Shaping a nanobody against a nuclear transport factor 2 family protein

The target, a nuclear transport factor 2 family protein from Bacillales (possibly one domain of it): MENITDSFHWSIIGKKSIQGKEKFVENLKQMKNSKVTELNIRNIITHGNTGSVNGTIILGNKKSYAFCDVYNFTSASKKSKIKELTSYVIEIS

The starting binder, a nanobody: QVQLQESGGGLVQPGGSLRLSCAASGSISDFILLGWYRQPPGKQREWVATIFFNGNTLYADSVKGRFAISRDNAKNTVYLQMNDLKPEDTAVYYCNAQVSMFASWGQGTQVTVSS

Computed backbone of the complex, before any changes:
């Protein structure tokens, strides 16, 4: 059962861009353990076809990051497919 | 505060079924991607299935039609229903939860498929 669009795109701004379902699956296969020790969600915002989550993450090596993920869907309905994900990630310590 | 604990592994005969559970210490609705991976004996860890926060799912070709990933936000739990199990499904199964490019992993649960 395939529930993402063939044109799915994930931009990690300033780092890399993953275009298409097959490249996204390749990224999942290579996923490394980041050893997240803390996750602090600040805002979760949704409106129409768009959602956003921002906050901070602390890793096991004590580095911390601020992030903002923005995601878009094909529609606002339950049957929508994820179309696009944009990630902004900034190291803060 | 992000802690994941897998359970439900065990010994099962070929053709059998198991349901794995992964309980999270935080709300799983905060994660963009939830997934299952497995590490067969003597092999590298491989991806099995992923569910997005909106319910979209993806599966590795080797498990399509046999495995189903699902989640229950009220119980902070992600599941892997494994049907028609084969000896090659023998592995330690790990769940993970991802936000942005960062992921947290559980410690794993052993699944052994043997007659």
């Amino acid at each position: 059962m395939e529930n993402i669009t063939d044109s799915f795109h994930w931009s990690i701004i300033g780092k890399k861009s993953i275009q298409g379902k097959e490249k996204f699956v390749e990224n999942l296969k290579q996923m490394k353990n980041s050893k997240v020790t803390e996750l602090n969600i600040r805002n979760i915002i949704t409106h129409g076809n768009t959602g956003s989550v921002n906050g901070t993450i602390i890793l096991g090596n004590k580095k911390s990051y601020a992030f903002c993920d923005v995601y878009n869907f094909t529609s606002a309905s339950k049957k929508s497919k994820i179309k696009e994900l944009t990630s902004y990630v900034i190291e803060i310590s | 505060q992000v802690q994941l604990q897998e359970s439900g592994g065990g010994l099962v005969q070929p053709g059998g079924s198991l349901r794995l559970s992964c309980a999270a210490s935080g709300s799983i609705s905060d994660f963009i991607l939830l997934g299952w991976y497995r590490q067969p004996p003597g092999k590298q860890r491989e991806w099995v299935a992923t569910i997005f926060f909106n319910g979209n799912t993806l599966y590795a070709d080797s498990v399509k039609g046999r495995f189903a990933i699902s989640r229950d936000n009220a119980k902070n739990t992600v599941y892997l229903q494994m049907n028609d199990l084969k000896p090659e499904d023998t592995a330690v199964y790990y769940c993970n939860a991802q936000v942005s490019m960062f992921a947290s992993w559980g410690q794993g649960t052993q699944v052994t498929v043997s007659s």

The site spans a target helix bearing Phe24, Val25 and Leu28, a loop around Met31, and strands where Asp69 lies among hydrophobic residues such as Leu39, Ile57, Phe67 and Tyr71. The nanobody meets it with its three variable loops, CDR1 to CDR3, and part of its framework.

All structures here are computed, and every binding outcome is a prediction drawn from them, not a measurement. Numbering runs sequentially along each chain and follows no antibody scheme. Each round makes substitutions in the working design, the best binder so far.

1. In CDR2, Phe52 rests against the target's Ile4, Phe24 and Ile82. Does the Phe52→Leu variant hold onto the target as well as before? Yes, and it is predicted to hold even better. Leu52 keeps only Phe24, but binder Phe53 now reaches target Ile82 and binder Asn54 hydrogen-bonds to the target's Ser80 backbone. Contacts with target Asn3 and Lys21 are lost. The smaller side chain may let the loop settle more comfortably, and Leu52 is carried forward.

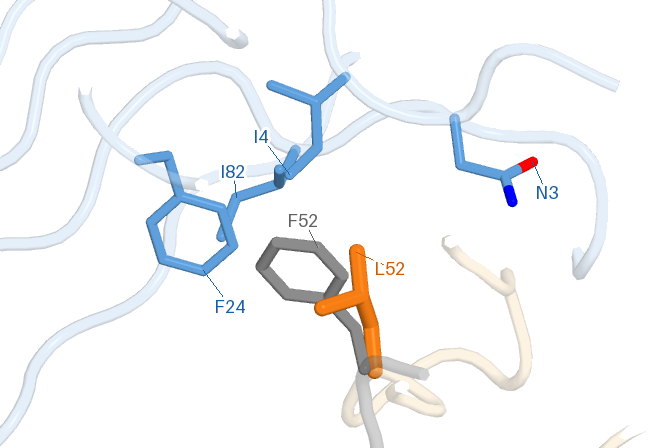
Phe52→Leu, with the old side chain in gray, the new one in orange, and target Asn3, Ile4, Phe24 and Ile82 in blue. Dashes in these pictures mark polar contacts in a single prediction; the description keeps to bonds found in a majority of the models.

2. Ser100 in CDR3 hydrogen-bonds to target Asp69 through both side chain and backbone. Would Ser100→Ala tighten or loosen the grip? Neither, the prediction suggests. The backbone bond survives, and binder Phe31 gains contact with target Phe73, so the hydroxyl seems dispensable. The working design stays as it is.

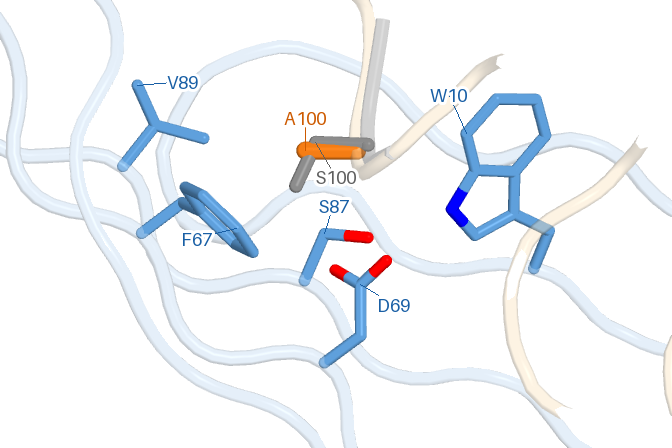
Ser100→Ala beside target Trp10, Phe67 and Asp69.

3. Ser29 in CDR1 has no lasting contact with the target. How would Ser29→Asn change the interaction? It is expected to weaken it. Asn29 finds no partner either, while binder Thr50, Phe53 and Asn54 lose their respective contacts with target Leu28, Ile82 and Ser80. Nothing local explains these losses in CDR2.

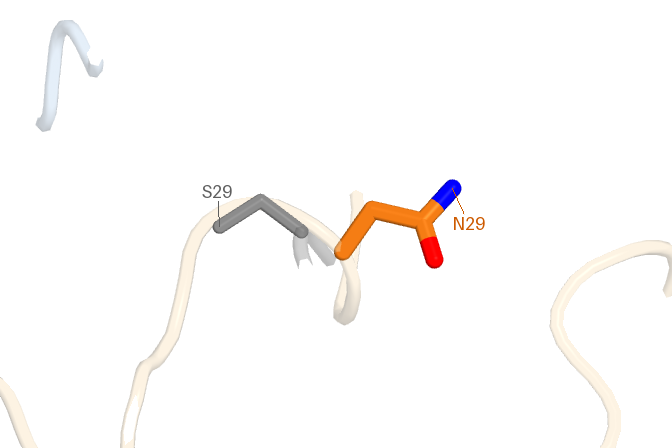
Ser29→Asn, with the old binder laid onto the new pose and no target residue near enough to draw.

4. In CDR3, Val99 nestles against target Leu39, Ile57 and Phe67, and Ser100 bonds to target Asp69. What is the expected outcome of Val99→Met/Ser100→Lys relative to the working design? Binding is likely much impaired. The variant has no reliable pose from which to read contacts. Longer side chains may crowd the strands, but neither substitution can be blamed separately.

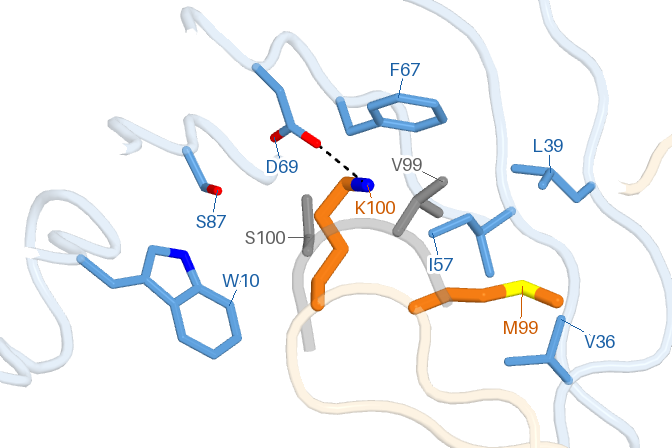
Val99→Met/Ser100→Lys among target Leu39, Ile57, Phe67 and Asp69.

5. Leu33 in CDR1 leans on Phe24 of the target helix. Is the Leu33→Tyr variant a weaker or stronger partner? Far weaker, by prediction. Tyr33 touches target Leu85 instead, and binder Asn54 loses hold of target Phe73 and Ser80. A bulky ring with a polar tip probably fits this greasy spot poorly.

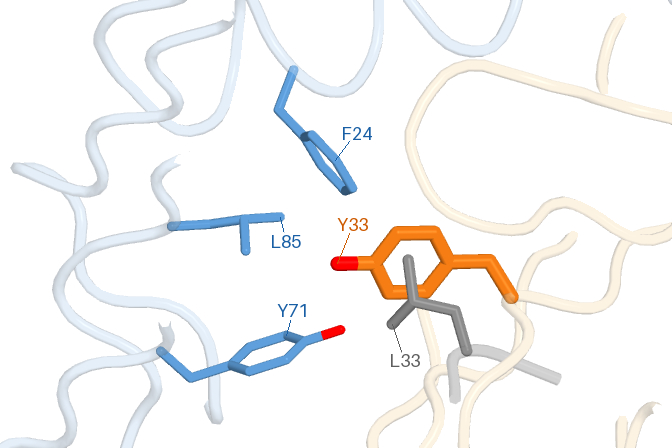
Leu33→Tyr with target Phe24, Tyr71 and Leu85.

6. Phe102 in CDR3 sits among target Ile57, Leu59, Tyr65 and Val89. What is the predicted effect of Phe102→Leu on binding, in brief? Strongly negative. Leu102 keeps Ile57 and Tyr65 and meets target Ser34, but no longer reaches Leu59 or Val89. Hydrophobicity alone seems insufficient in a pocket that a broad, flat ring can span.

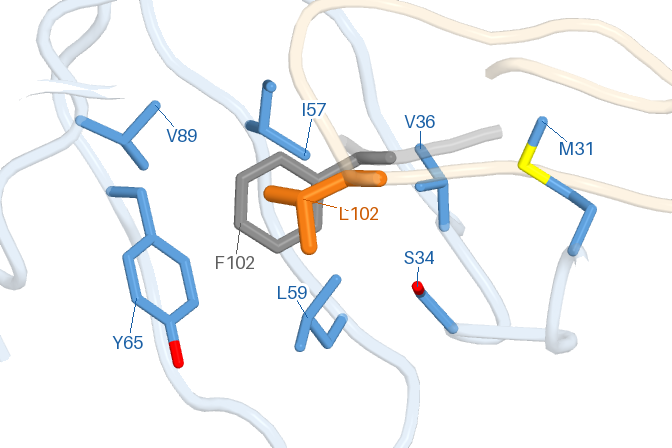
Phe102→Leu amid target Ser34, Ile57, Leu59, Tyr65 and Val89.

7. Binder Leu33 touches target Phe24, and binder Ser100 bonds to target Asp69. Does the Leu33→Gly/Ser100→Leu variant hold on as well as before? No, it is predicted to hold far less well, and no dependable arrangement emerges. Glycine may leave a gap by the helix, or leucine may crowd the charged aspartate. The pairing leaves the cause open.

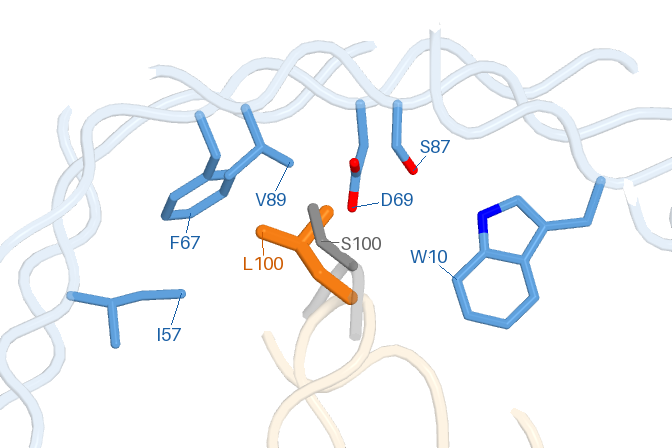
Ser100→Leu near target Trp10, Phe67 and Asp69.

8. Asn56 in CDR2 lies against target Asn3. Would Asn56→Gln tighten or loosen the modelled grip? Likely neither. The longer amide trades that contact for target Ile4 and Lys81, apparently an even exchange. The working design keeps Asn56.

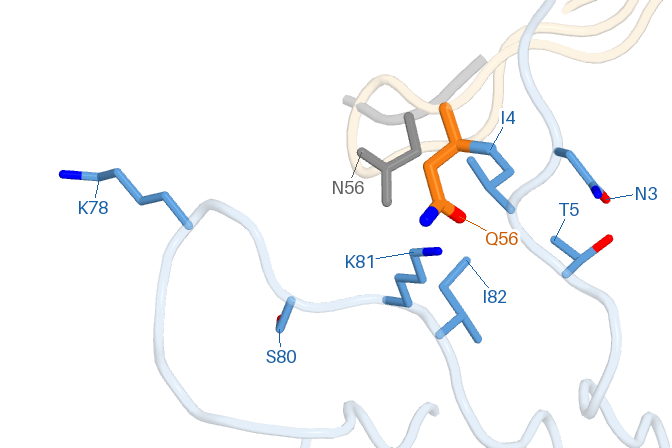
Asn56→Gln beside target Asn3, Ile4 and Lys81.

9. Leu58 in CDR2 presses on target Phe24. How would Leu58→Lys change the interaction? It would weaken it greatly, according to the prediction. The binder can no longer be placed with confidence. A plausible reason is the cost of burying a charge against the helix's hydrophobic face.

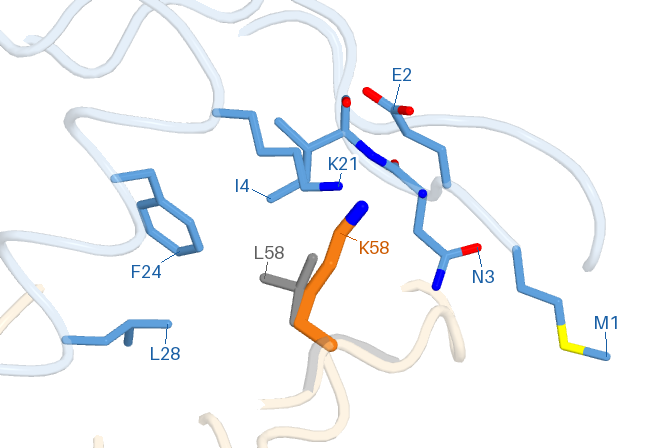
Leu58→Lys, laid onto the earlier design's pose, near target Ile4, Lys21 and Phe24.

10. The binder's Phe102 occupies the pocket formed by target Ile57, Leu59, Tyr65 and Val89. How is Phe102→Arg expected to compare with the working design? Binding is likely severely impaired. No trustworthy pose results. Arginine is long, but its charged end is presumably ill suited to these largely nonpolar walls.

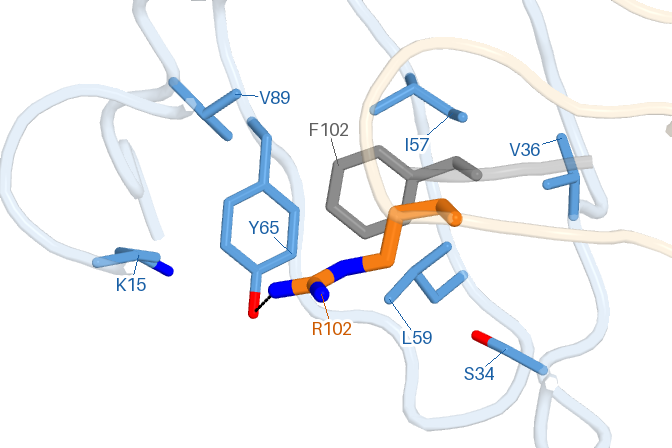
Phe102→Arg with target Ile57, Leu59, Tyr65 and Val89.

11. Binder Leu33 and Leu58 both touch target Phe24. Is the Leu33→Phe/Leu58→Phe variant a weaker or stronger partner? Weaker, it appears from the computation. Both rings retain Phe24, with Phe33 adding target Trp10 and Leu85 and Phe58 adding target Ile4. These gains do not explain the decline, though either ring might strain the fit.

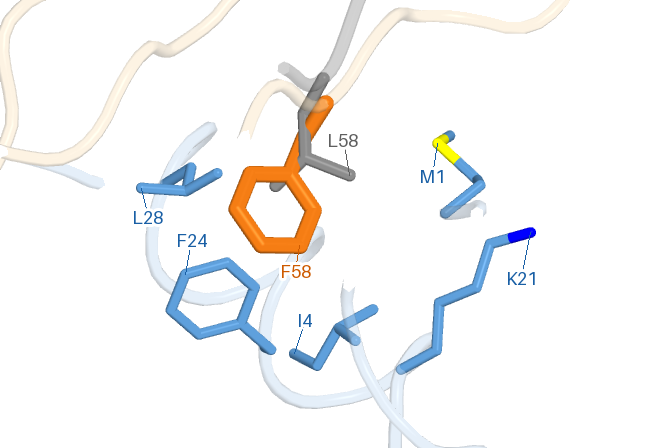
Leu58→Phe beside target Ile4, Lys21 and Phe24.

12. Ala103 in CDR3 touches target Met31, and its backbone bonds to target Ser34. What is the predicted effect of Ala103→Glu? Negative. Glu103 keeps the Ser34 bond and adds bonds to the target backbone at Lys32 and Val36. However, it leaves Met31, and binder Phe53 leaves target Ile82. The polar gains may not repay the lost hydrophobic packing.

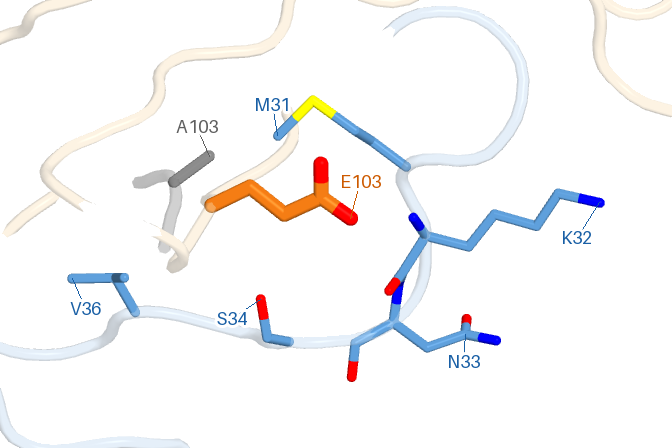
Ala103→Glu alongside target Met31, Lys32, Ser34 and Val36.

13. Phe53 in CDR2 lies against target Tyr71, Phe73 and Ile82. Does the Phe53→Gly variant hold on as well as before? Yes, and its modelled hold is better still. Gly53 only grazes Phe73, but binder Phe31 now packs against that ring. Binder Gln1 also bonds to the target's Thr37 backbone, and binder Leu58 meets target Glu2. Removing bulk may let the nanobody reseat itself. Gly53 joins Leu52 in the working design.

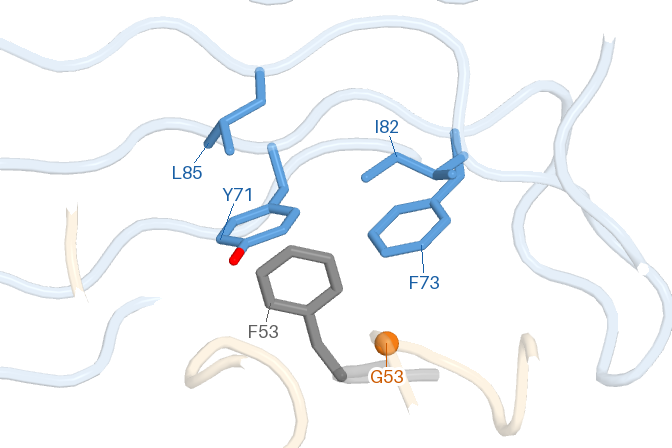
Phe53→Gly with target Tyr71, Phe73 and Ile82.

14. Binder Leu52 now touches target Ile4 and Phe24. Would Leu52→Trp tighten or loosen the grip? It is predicted to loosen it. Trp52 reaches target Phe24, Tyr71 and Ile82, and CDR1 gains contacts with target Leu39 and Ile41, but binder Gln1 lets go of target Thr37, Glu38 and Asn40. As with the original phenylalanine, a large ring here may seat the binder less favorably.

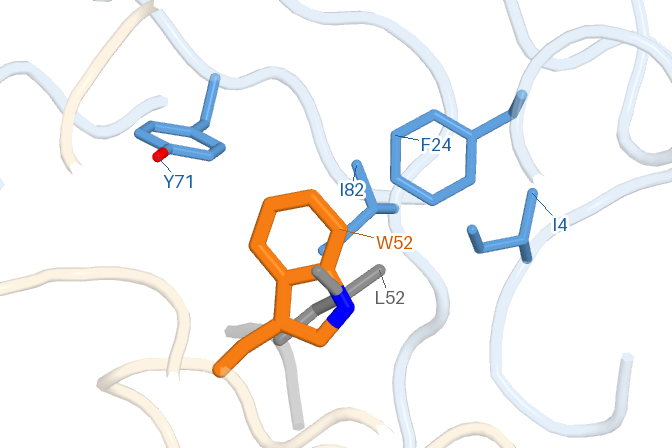
Leu52→Trp among target Ile4, Phe24, Tyr71 and Ile82.

15. Binder Phe102 still spans target Ile57, Leu59, Tyr65 and Val89. How would Phe102→Ile change the interaction? It is expected to weaken it sharply. Ile102 retains only Ile57, and the contacts of CDR1 rearrange. Like leucine, isoleucine seems too small and differently shaped to fill the ring's place.

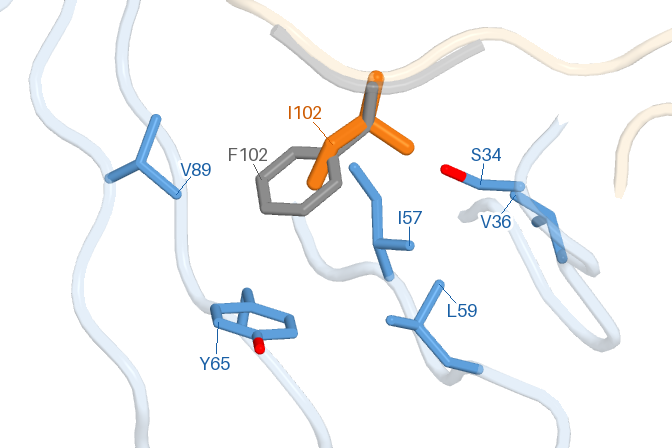
Phe102→Ile amid target Ile57, Leu59, Tyr65 and Val89.

16. Binder Ser29 now rests on target Ile44, while Ser104 in CDR3 just brushes target Val36 and Leu39. What is expected of Ser29→Lys/Ser104→Gln relative to the working design? Binding is likely much impaired. Lys29 has no stable partner, and Gln104 bonds to the Val36 backbone. Binder Thr57 gains a bond to target Asn3, but binder Phe31 loses target Thr46 and Gly51, and binder Gln1 loses target Thr37. Disturbed CDR1 packing may matter, though either substitution could be responsible.

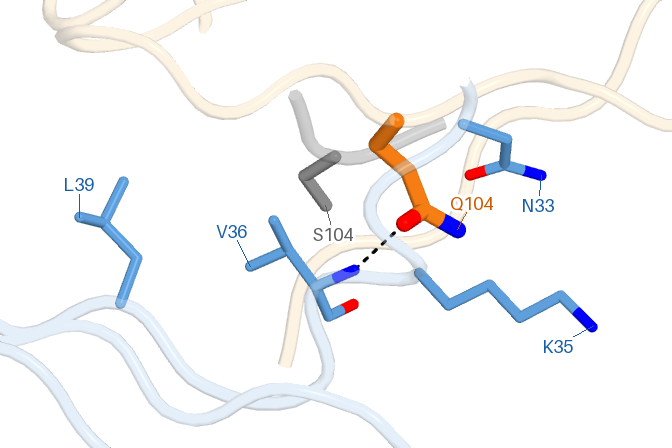
Ser104→Gln near target Asn33, Lys35, Val36 and Leu39.

17. Binder Ser100 bonds to target Asp69, and binder Ser104 skims target Val36 and Leu39. Is the Ser100→Ala/Ser104→Leu variant a weaker or stronger partner? Stronger, the prediction indicates. Ala100 keeps the backbone bond, and Leu104 settles onto Val36 and Leu39. Binder Leu52 gains target Tyr71, while binder Gln1 loses hydrogen bonds and binder Phe31 leaves target Ile44. Since Ser100→Ala alone is neutral in round 2, leucine covering a hydrophobic patch is the likelier cause, although it is not tested alone. Both substitutions are carried forward.

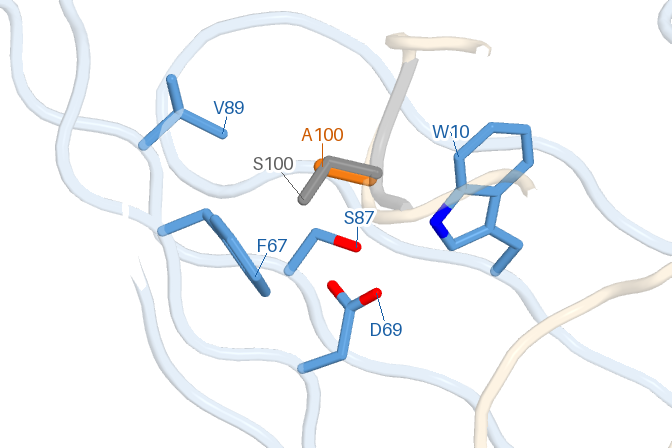
Ser100→Ala with target Trp10, Phe67 and Asp69.

18. Binder Leu58 now contacts target Glu2, Ile4, Lys21, Phe24 and Val25, and binder Val99 contacts target Leu39, Ile57 and Phe67. What is the predicted effect of Leu58→Phe/Val99→Phe, in brief? Strongly negative. Phe58 keeps only Phe24, Phe99 exchanges Ile57 for target Ile41, and CDR2 loses contacts with target Asn3, Tyr71 and Ser80. Either ring may be too large for its space.

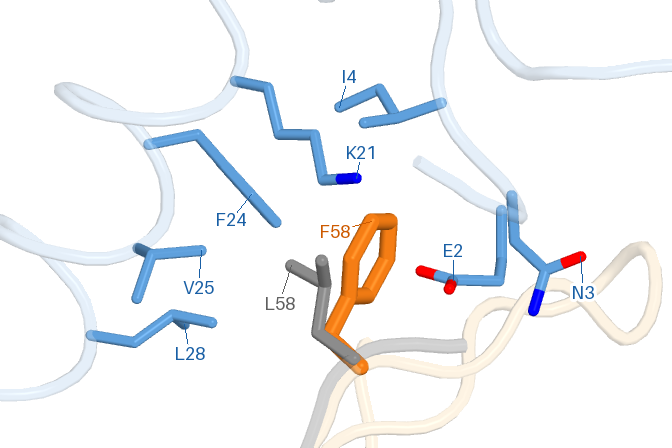
Leu58→Phe among target Glu2, Ile4, Lys21, Phe24 and Val25.

19. With binder Val99 seated against target Leu39, Ile57 and Phe67, does a variant carrying only Val99→Phe hold on as well as before? No, its computed hold is far poorer. Phe99 keeps those partners and adds target Val36, yet CDR2 loses contacts with target Asn3, Tyr71 and Ile82. New bonds to target Asn40 and Ser80 apparently do not compensate. The ring may act as a wedge that shifts the binder, and it could by itself account for round 18.

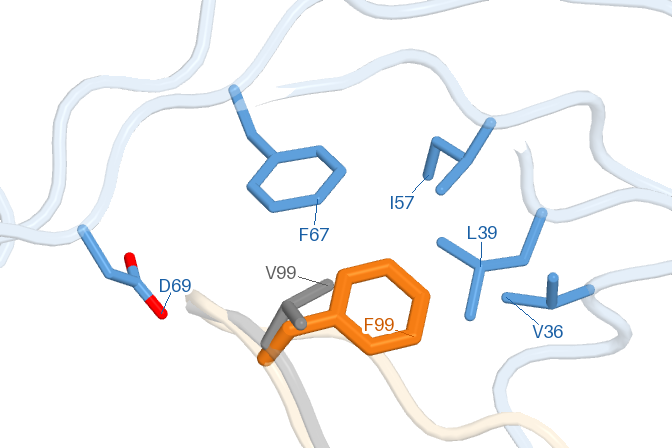
Val99→Phe beside target Val36, Leu39, Ile57 and Phe67.

The best design overall comes from round 17. It carries Phe52→Leu/Phe53→Gly/Ser100→Ala/Ser104→Leu, has a confidently modelled interface, and is predicted to bind far better than the starting nanobody.

Its sequence: QVQLQESGGGLVQPGGSLRLSCAASGSISDFILLGWYRQPPGKQREWVATILGNGNTLYADSVKGRFAISRDNAKNTVYLQMNDLKPEDTAVYYCNAQVAMFALWGQGTQVTVSS

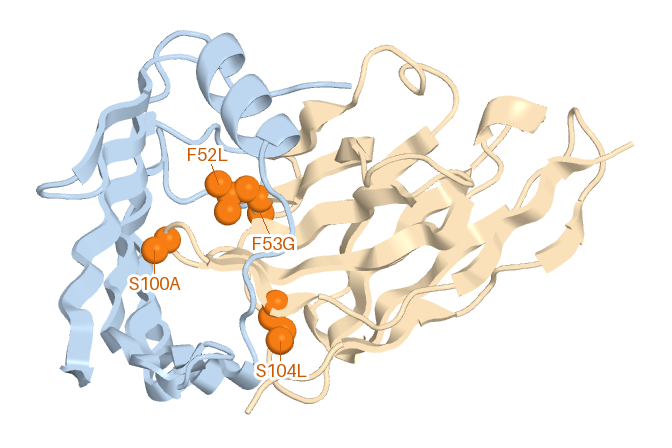
The whole final complex, with the target pale blue, the binder pale orange, and side chains that differ from the start as orange spheres.

What does this target want from a binder? The predictions favor hydrophobic side chains of closely matched size. In CDR3, that means phenylalanine at 102 for the pocket around target Leu59 and Tyr65, compact valine at 99, and alanine over glutamate at 103. Position 100 does well with a small residue whose backbone bonds to target Asp69, and 104 probably benefits from leucine over target Val36 and Leu39.

Around the target's Phe24, the predictions favor leucine over aromatic rings at binder positions 33, 52 and 58. They prefer glycine to phenylalanine at 53, with binder Phe31 covering target Phe73, and no tested variant improves on serine at 29. They argue against positive charge at 58 or 102, smaller aliphatic residues at 102, and extra bulk at 99. Added contacts alone are a poor guide, since a larger residue can touch more of the target while predicted binding falls.